# Side-chain replacements in a minibinder for an SRPBCC domain-containing protein

Target, an SRPBCC domain-containing protein from Bacteroidota: MKTIETSILIDAPAEKVWAVLTDFEKLSQWNPTIRAIKGKVEKGARLEAYLLLGEDKKPMKFKPVVLKSEKALEFRWLGSLFVRGLFDGEHYFILKPLDKNRTQFIQGEKFSGVLVGLLGKTLKQVPASFAKMNEALKRRVEGESS

Starting binder: SEAYKRLFKNIGRMLQRELARLEALEEELKGSGDPEALAEAESDIEQTESQIYVLKKLYREPFENQ

Predicted complex (target, then binder):
Amino acid sequence: MKTIETSILIDAPAEKVWAVLTDFEKLSQWNPTIRAIKGKVEKGARLEAYLLLGEDKKPMKFKPVVLKSEKALEFRWLGSLFVRGLFDGEHYFILKPLDKNRTQFIQGEKFSGVLVGLLGKTLKQVPASFAKMNEALKRRVEGESS
Amino acid sequence: SEAYKRLFKNIGRMLQRELARLEALEEELKGSGDPEALAEAESDIEQTESQIYVLKKLYREPFENQ
Repeated sequence: MKTIETSILIDAPAEKVWAVLTDFEKLSQWNPTIRAIKGKVEKGARLEAYLLLGEDKKPMKFKPVVLKSEKALEFRWLGSLFVRGLFDGEHYFILKPLDKNRTQFIQGEKFSGVLVGLLGKTLKQVPASFAKMNEALKRRVEGESS
Repeated sequence: SEAYKRLFKNIGRMLQRELARLEALEEELKGSGDPEALAEAESDIEQTESQIYVLKKLYREPFENQ
């Protein structure tokens, strides 16, 4: 199993960060990688997520299942690239309020399955992709009027 | 390695069978008057096509980067 985790400080309350993160109708306005998500922000929901993979020009469709949805604290899902057990990703967003006006935003993924070792080169680009998403979220959240 | 080549080929066959099954289901549902079922089948086709695309990319990439 391989875990990749990134974080960024966002100068906003966790509730505001959560509202922007989970407003899927506006996702394409700011998120450079996750272009769309359809579905409910609820444990057990199956989402339809459209992601740009690497240098591809069109998004690829995945149907992850929400594992955890705790308002302003944690949003987590499990997706499989193929059948479960080959290449699975547990993607998570964690919001840690530092005070009422600042949030540590954590985005990571746990990769598992028999193909993880073979695909190590593909995974090298993931930290940079997460960092770009984190910066975009920060700019969006901090740019909105309170 | 030959074991990974066989695994990728087997996954490819499985995905092609699933795509064919879903396309037949979609065709059957077009006359059914059940727009939610049709939309779900179309969604599953799109996902399966994405999986096939990614599989082909991964199968080629290990050999091209040697």

All structures and changes in binding described here are computed, not measured.

## The nonpolar patch and its polar edge

Round 1 applies p.Ile11Leu and p.Leu58Phe to the starting binder, which is the reference until a design improves on it. In binder helix 1, Ile11 packs against target Phe82 and Leu86; in helix 2, Leu58 meets target Phe82 and Leu119. The modeled complex suggests that the pair leaves binding about the same, and the reference stands. Leu11 keeps the same partners, while Phe58 trades target Phe82 for Thr122. Both sites stay hydrophobic, which probably explains the tolerance.

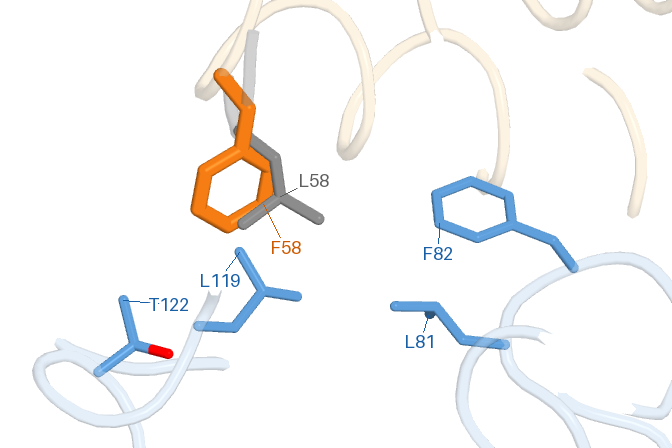
Binder p.Leu58Phe near target Phe82, Leu119 and Thr122, with the old side chain gray, the new one orange and target residues blue. In every panel, a dashed line is a polar contact in that particular model; the description keeps to bonds found in a majority of the models.

Round 2 combines p.Glu46Gln and p.Leu58Ala in helix 2. Besides the Leu58 packing, this involves Glu46, which hydrogen-bonds to target Tyr50 and forms a salt bridge with target Lys61. Introducing the pair is predicted to lower binding, so neither is kept. The binder has no reliable placement. Glutamine lacks the charge for a salt bridge and alanine has little reach, so either could be responsible.

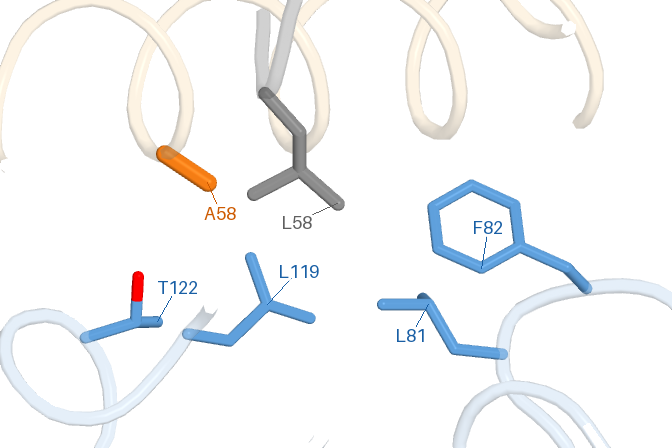
Binder p.Leu58Ala near target Leu81, Phe82, Leu119 and Thr122.

Round 3 pairs p.Glu46Gln with p.Tyr53Asn. Binder Tyr53 lies against target Asp56 and Met60 and hydrogen-bonds to the aspartate. What the pair does in the model is reduce binding, and it is dropped. The pose is again uncertain. The shared replacement casts suspicion on losing the charge at 46, though removing the tyrosine ring may also cost packing.

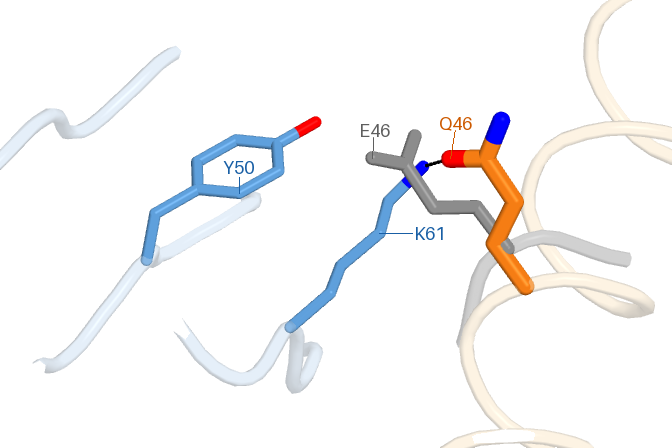
Binder p.Glu46Gln beside target Tyr50 and Lys61.

## Helix 2 along target Lys61, Lys63 and Phe82

Round 4 tests p.Leu55Met, where the binder's leucine rests on target Phe82. The replacement spares predicted affinity without improving it, and the reference stays. Met55 touches the same ring, although binder Leu58 loses contact with it. One flexible nonpolar chain seems to serve as well as the other.

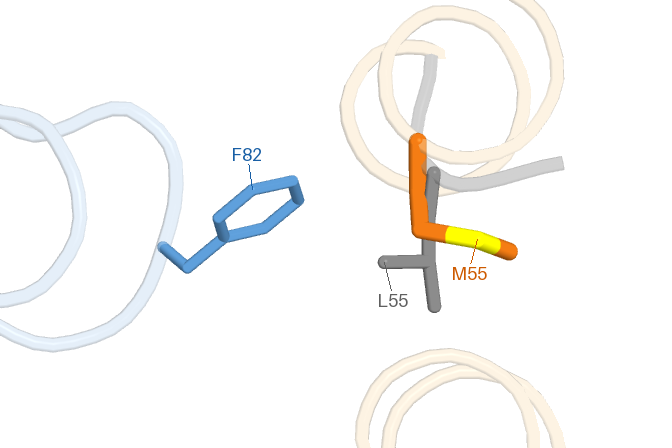
Binder p.Leu55Met beside target Phe82.

Round 5 tests p.Gln47Arg, at a glutamine that packs against target Lys63. Introduced into the reference, it produces no net change in computed binding and is not retained. Arg47 reaches target Lys61 as well, and binder Asn65 picks up target Lys121, but binder Ser43 loses its hydrogen bond to target Lys63. These changes may cancel.

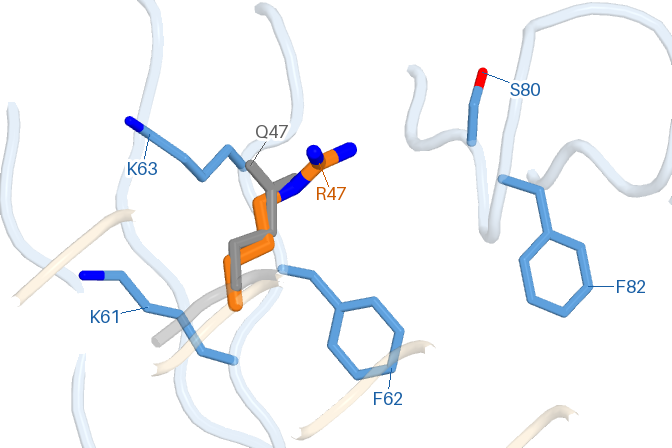
Binder p.Gln47Arg among target Lys61, Phe62, Lys63, Ser80 and Phe82.

Round 6 makes p.Phe8Met and p.Gln51Tyr. Phe8, in helix 1, contacts target Leu115; Gln51 lies on target Phe82 and hydrogen-bonds to the backbone of target Leu81. Carrying both, the binder is expected to be much weaker than the reference, which stands. No convincing complex emerges. A bulky tyrosine may not fit where glutamine meets the backbone, but the loss of the Phe8 ring could matter too.

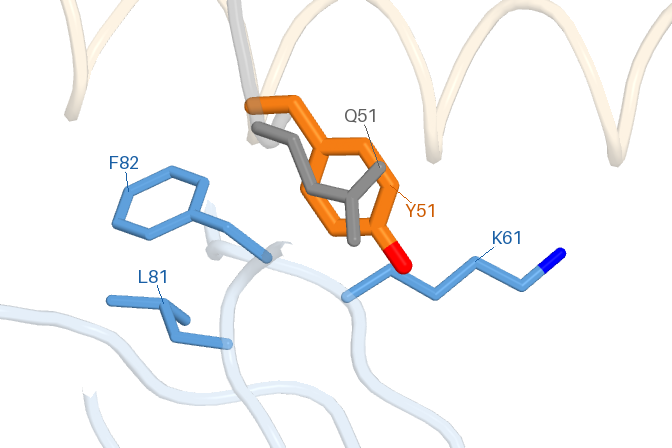
Binder p.Gln51Tyr near target Lys61, Leu81 and Phe82.

Round 7 joins p.Glu40Val to p.Gln47Arg. Glu40, in helix 2, has no stable partner on the target, while Gln47 contacts target Lys63. The modeling suggests that the pair loosens binding, and it is set aside. The binder cannot be placed with confidence. Since Arg47 alone is neutral, valine or the combination is the likely cause; its branching near the backbone suits helices poorly.

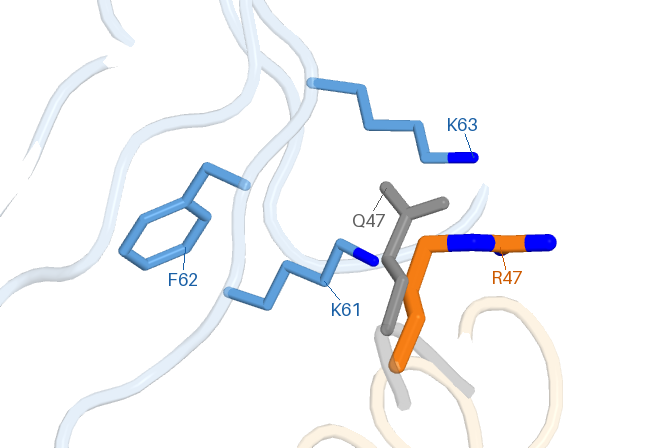
Binder p.Gln47Arg beside target Lys61, Phe62 and Lys63.

Round 8 makes p.Glu40Lys and p.Leu55Gln, changing the unpartnered glutamate and the leucine on target Phe82. Introducing them is predicted to leave binding intact, and the reference is unchanged. Lys40 finds no lasting contact either, and Gln55 still lies on the ring. Apparently position 40 needs no negative charge, and 55 accepts a polar tip.

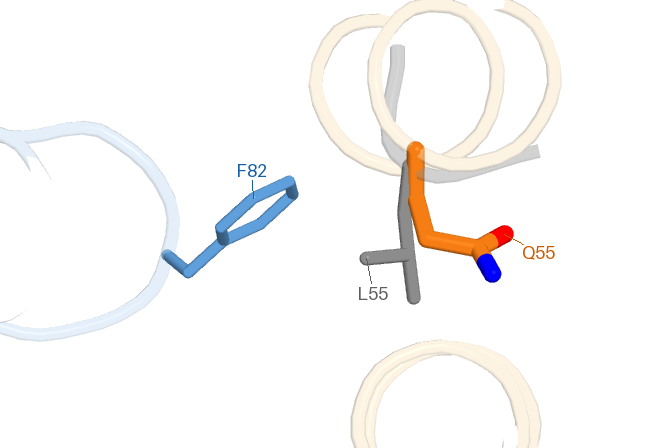
Binder p.Leu55Gln beside target Phe82.

Round 9 combines p.Glu40Tyr with p.Ser50Pro. Unlike Glu40, binder Ser50 sits firmly in the interface, touching target Met60 and hydrogen-bonding to the backbone of target Lys61. What the pair does is sharply reduce predicted binding, so it is discarded. The model settles on no dependable pose. Proline is the likelier cause, since it removes the hydroxyl and disrupts a helix, though it is not tested alone.

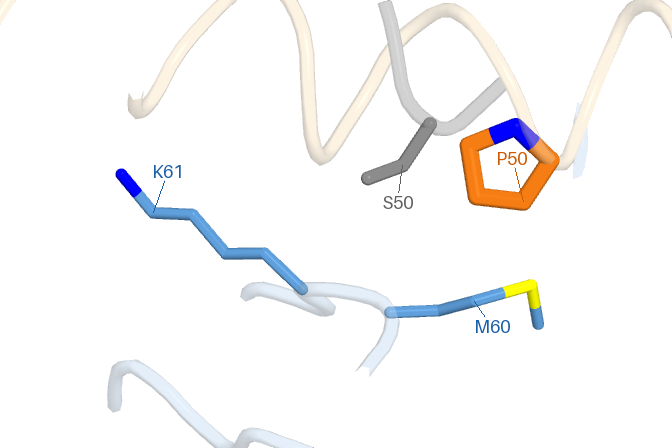
Binder p.Ser50Pro beside target Met60 and Lys61.

Round 10 tests p.Leu55Arg, again at the leucine on target Phe82. The replacement boosts predicted affinity, and this design becomes the reference. Arg55 keeps the contact, while binder Gln51 shifts its hydrogen bond from the backbone of target Leu81 to that of Phe82. Arginine can lay its positive, flat end against an aromatic ring, which might explain its advantage over leucine, methionine and glutamine, but the contacts do not establish this.

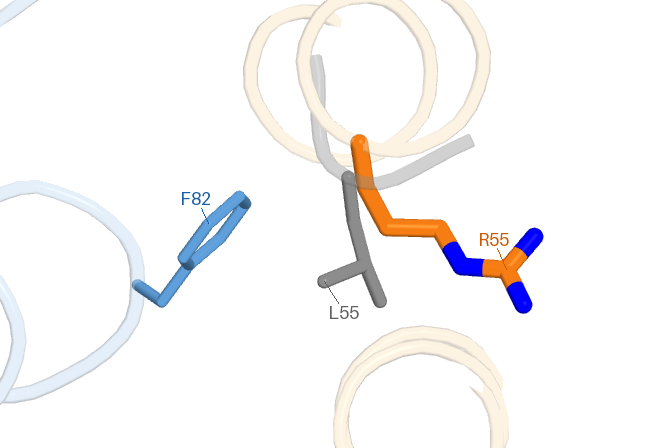
Binder p.Leu55Arg beside target Phe82.

Round 11 tests p.Ser43Gly. This helix 2 serine hydrogen-bonds to target Glu48, Lys61 and Lys63. Introduced into the reference, glycine produces a loss in computed binding and is not kept. Only a bond from its backbone to target Lys61 remains, and binder Ser50 stops packing on that lysine. The hydroxyl probably organizes this charged cluster, and glycine may also loosen the helix.

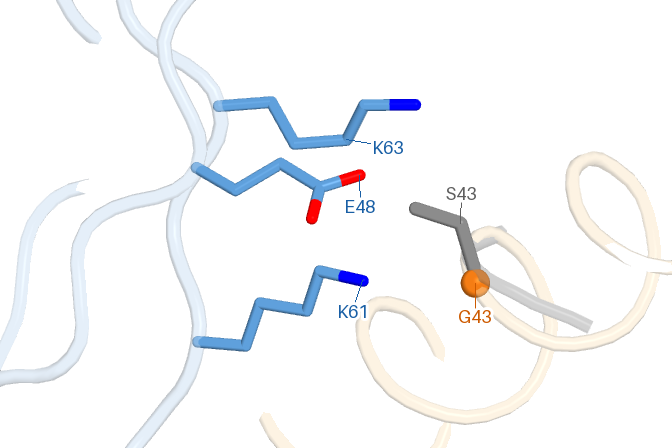
Binder p.Ser43Gly among target Glu48, Lys61 and Lys63.

## Helix 1 and the surroundings of position 47

Round 12 makes p.Leu7Met and p.Ile11Ala in helix 1. Leu7 grazes target Leu115, and Ile11 sits against target Phe82 and Leu86. Carrying both, the binder is predicted to be far weaker, and the reference stands. Met7 reaches target Val114 and Leu115, but Ala11 loses target Leu86. Elsewhere, binder Gln51 gains a bond to the target Ser80 backbone, and Glu46 stops packing on target Tyr50. A gap left by alanine is plausible, given that leucine is tolerated at 11, although the two replacements are not separated.

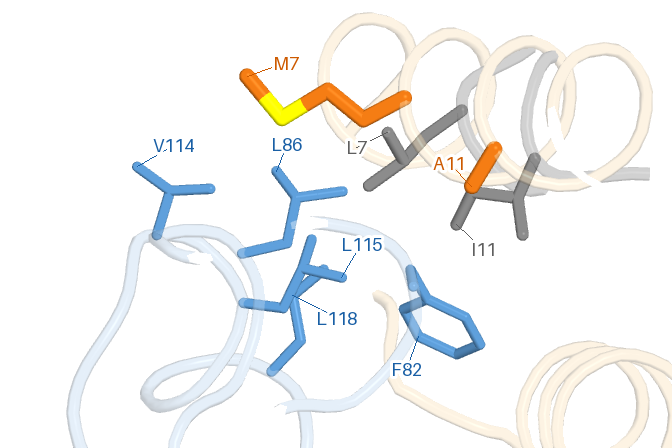
Binder p.Leu7Met and p.Ile11Ala near target Phe82, Leu86, Val114, Leu115 and Leu118.

Round 13 combines p.Gln47Trp with p.Arg55Leu, at residues touching target Lys63 and Phe82, respectively. The modeled complex suggests looser binding, so Gln47 and Arg55 stay. Trp47 spreads over target Lys61, Phe62 and Lys63, Leu55 rests on Phe82, and helix 2 gains other nonpolar contacts. However, binder Ser43 loses its bonds to target Glu48 and Lys63, and binder Met14 leaves target Val83. Tryptophan may crowd the polar cluster, but undoing round 10 could itself explain the loss.

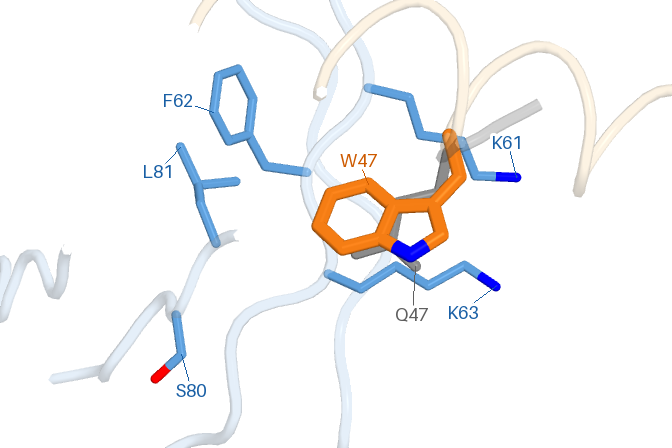
Binder p.Gln47Trp among target Lys61, Phe62, Lys63, Ser80 and Leu81.

Round 14 makes p.Met14Tyr and p.Gln47Glu. Met14, in helix 1, touches target Phe82 and Val83, while Gln47 lies on target Lys63. Introducing the pair is predicted to raise binding, and both enter the reference. Tyr14 touches only Val83. Glu47 forms a salt bridge with target Arg46, packs along target Lys61, Phe62 and Lys63, and hydrogen-bonds to the Lys63 backbone. An acid plausibly suits this basic stretch, though neither replacement is isolated.

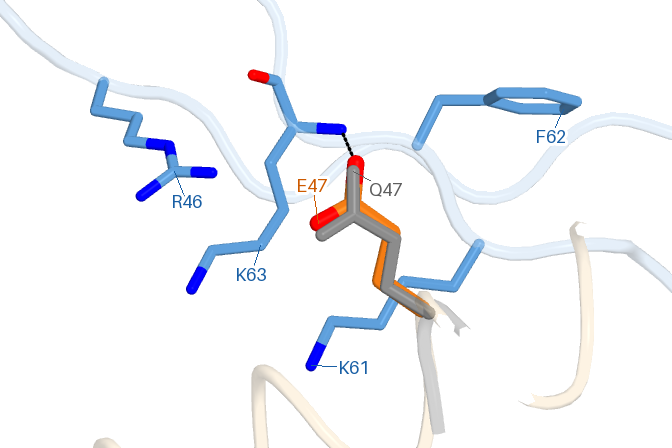
Binder p.Gln47Glu among target Arg46, Lys61, Phe62 and Lys63.

## The helix ends and neighboring positions

Round 15 makes p.Val54Ile and p.Pro62Phe in helix 2. Val54 contacts target Leu81, and Pro62 has no consistent target contact. What the pair does is boost predicted binding, and both are carried forward. Ile54 reaches target Leu53, Met60 and Phe62 as well as Leu81, while the binder's new Phe62 covers target Leu118, Leu119 and Thr122. Helix 1 also engages further: Tyr4 gains target Leu115 and a bond to the Val114 backbone, and Phe8 gains target Leu118. Fuller nonpolar packing is the likely reason, perhaps helped by removing a helical proline.

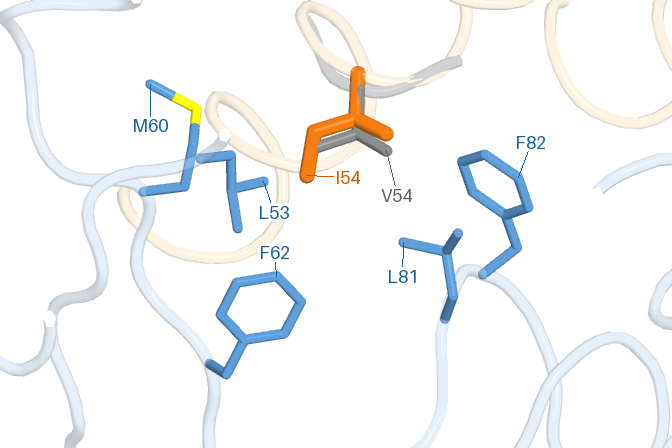
Binder p.Val54Ile among target Leu53, Met60, Phe62, Leu81 and Phe82.

Round 16 makes p.Tyr14Leu and p.Phe62Val, removing the binder rings that lie on target Val83 and on target Leu118, Leu119 and Thr122. The pair spares predicted affinity, and the reference stays. Leu14 only brushes Val83, and Val62 keeps just Leu118. Binder Leu58 regains target Phe82, while Tyr4 loses its backbone partner. Neither ring seems essential, which hints that Glu47 and Ile54 matter in the earlier gains.

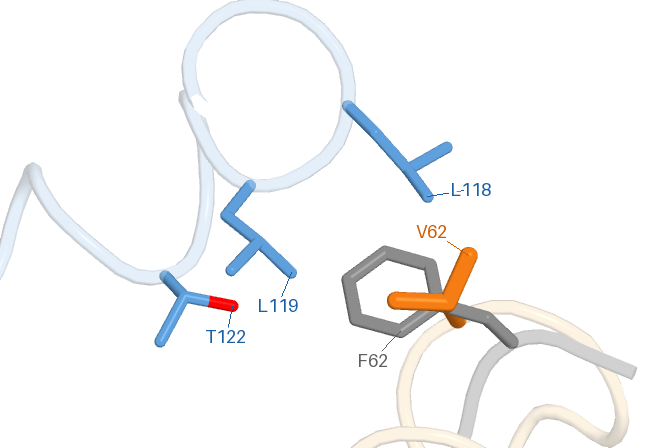
Binder p.Phe62Val near target Leu118, Leu119 and Thr122.

Round 17 tests p.Glu40Met, at a glutamate that now just grazes target Lys63. Introduced into the reference, it produces no net change in computed binding and is not adopted. Met40 makes the same marginal contact, consistent with a peripheral site that accepts long, helix-friendly side chains.

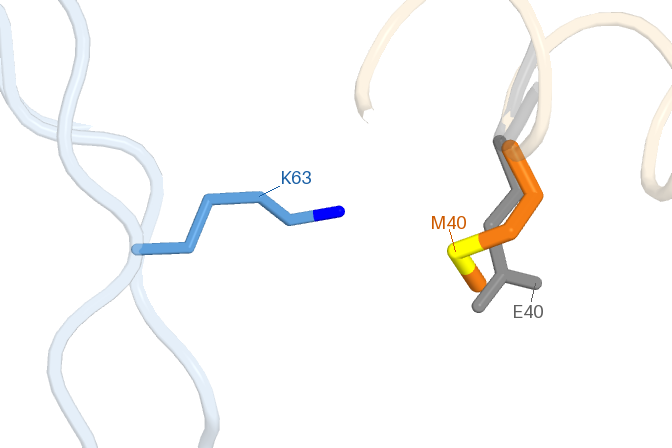
Binder p.Glu40Met near target Lys63.

Round 18 tests p.Tyr4Phe in helix 1. The tyrosine packs against target Leu115 and Leu118 and hydrogen-bonds to the target Val114 backbone. Carrying phenylalanine, the binder is predicted to be no different from the reference, which stands. The ring keeps both leucines, while the hydrogen bond disappears and binder Phe62 loses target Thr122. The ring probably matters more than its hydroxyl.

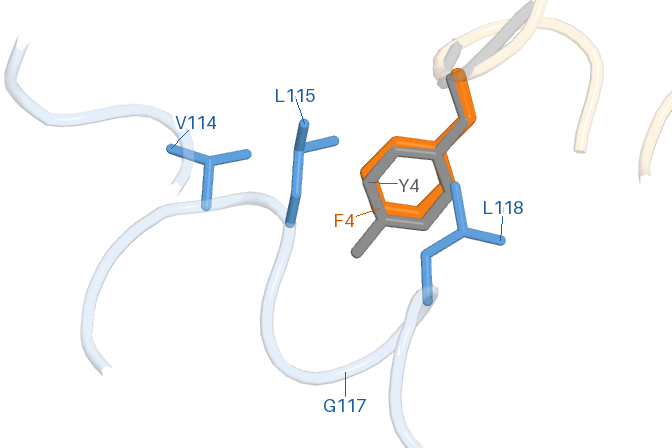
Binder p.Tyr4Phe near target Val114, Leu115, Gly117 and Leu118.

## What the target wants from a binder

The best design is the reference from round 15, carrying p.Met14Tyr, p.Gln47Glu, p.Val54Ile, p.Leu55Arg and p.Pro62Phe. It has a confidently modeled interface and is predicted to bind far better than the starting binder.

Final binder: SEAYKRLFKNIGRYLQRELARLEALEEELKGSGDPEALAEAESDIEETESQIYIRKKLYREFFENQ

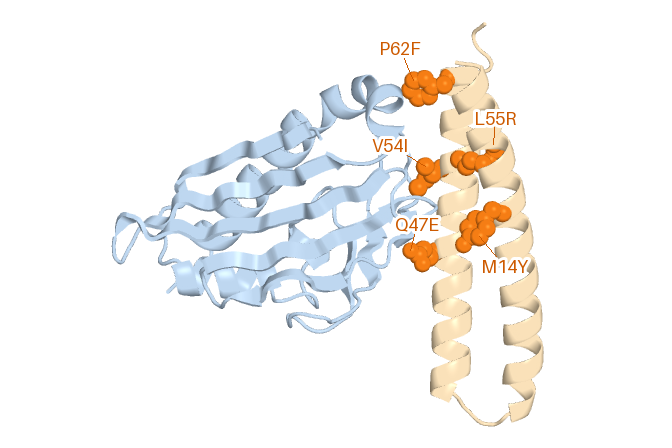
The whole final complex, with the target pale blue, the binder pale orange and side chains that differ from the start as orange spheres.

The predictions favor substantial nonpolar side chains over the target's Phe82, Leu86, Leu115, Leu118 and Leu119: rings at binder positions 4 and 8, isoleucine or leucine at 11, and leucine or phenylalanine at 58. They also favor Ile54 reaching toward target Met60 and Leu81, together with a nonpolar residue at 62. Beside target Phe82, arginine is the preferred residue among those tried at 55, with Gln51 bonding to the target backbone.

Along the target strand bearing Lys61 and Lys63, the favored binder offers small hydroxyl side chains at 43 and 50 and acids at 44, 46 and 47. Its Tyr53 and Lys57 pair with target Asp56. Positions 14 and 40 allow more variety.

The predictions argue most directly against glycine at 43. With less certainty, because these replacements come in pairs, they also argue against alanine at 11 or 58, neutralizing Glu46, shrinking Tyr53, bulky rings at 47 or 51, valine at 40 and proline at 50. Extra contacts alone do not ensure better predicted binding, particularly when existing hydrogen bonds or packing are lost in exchange.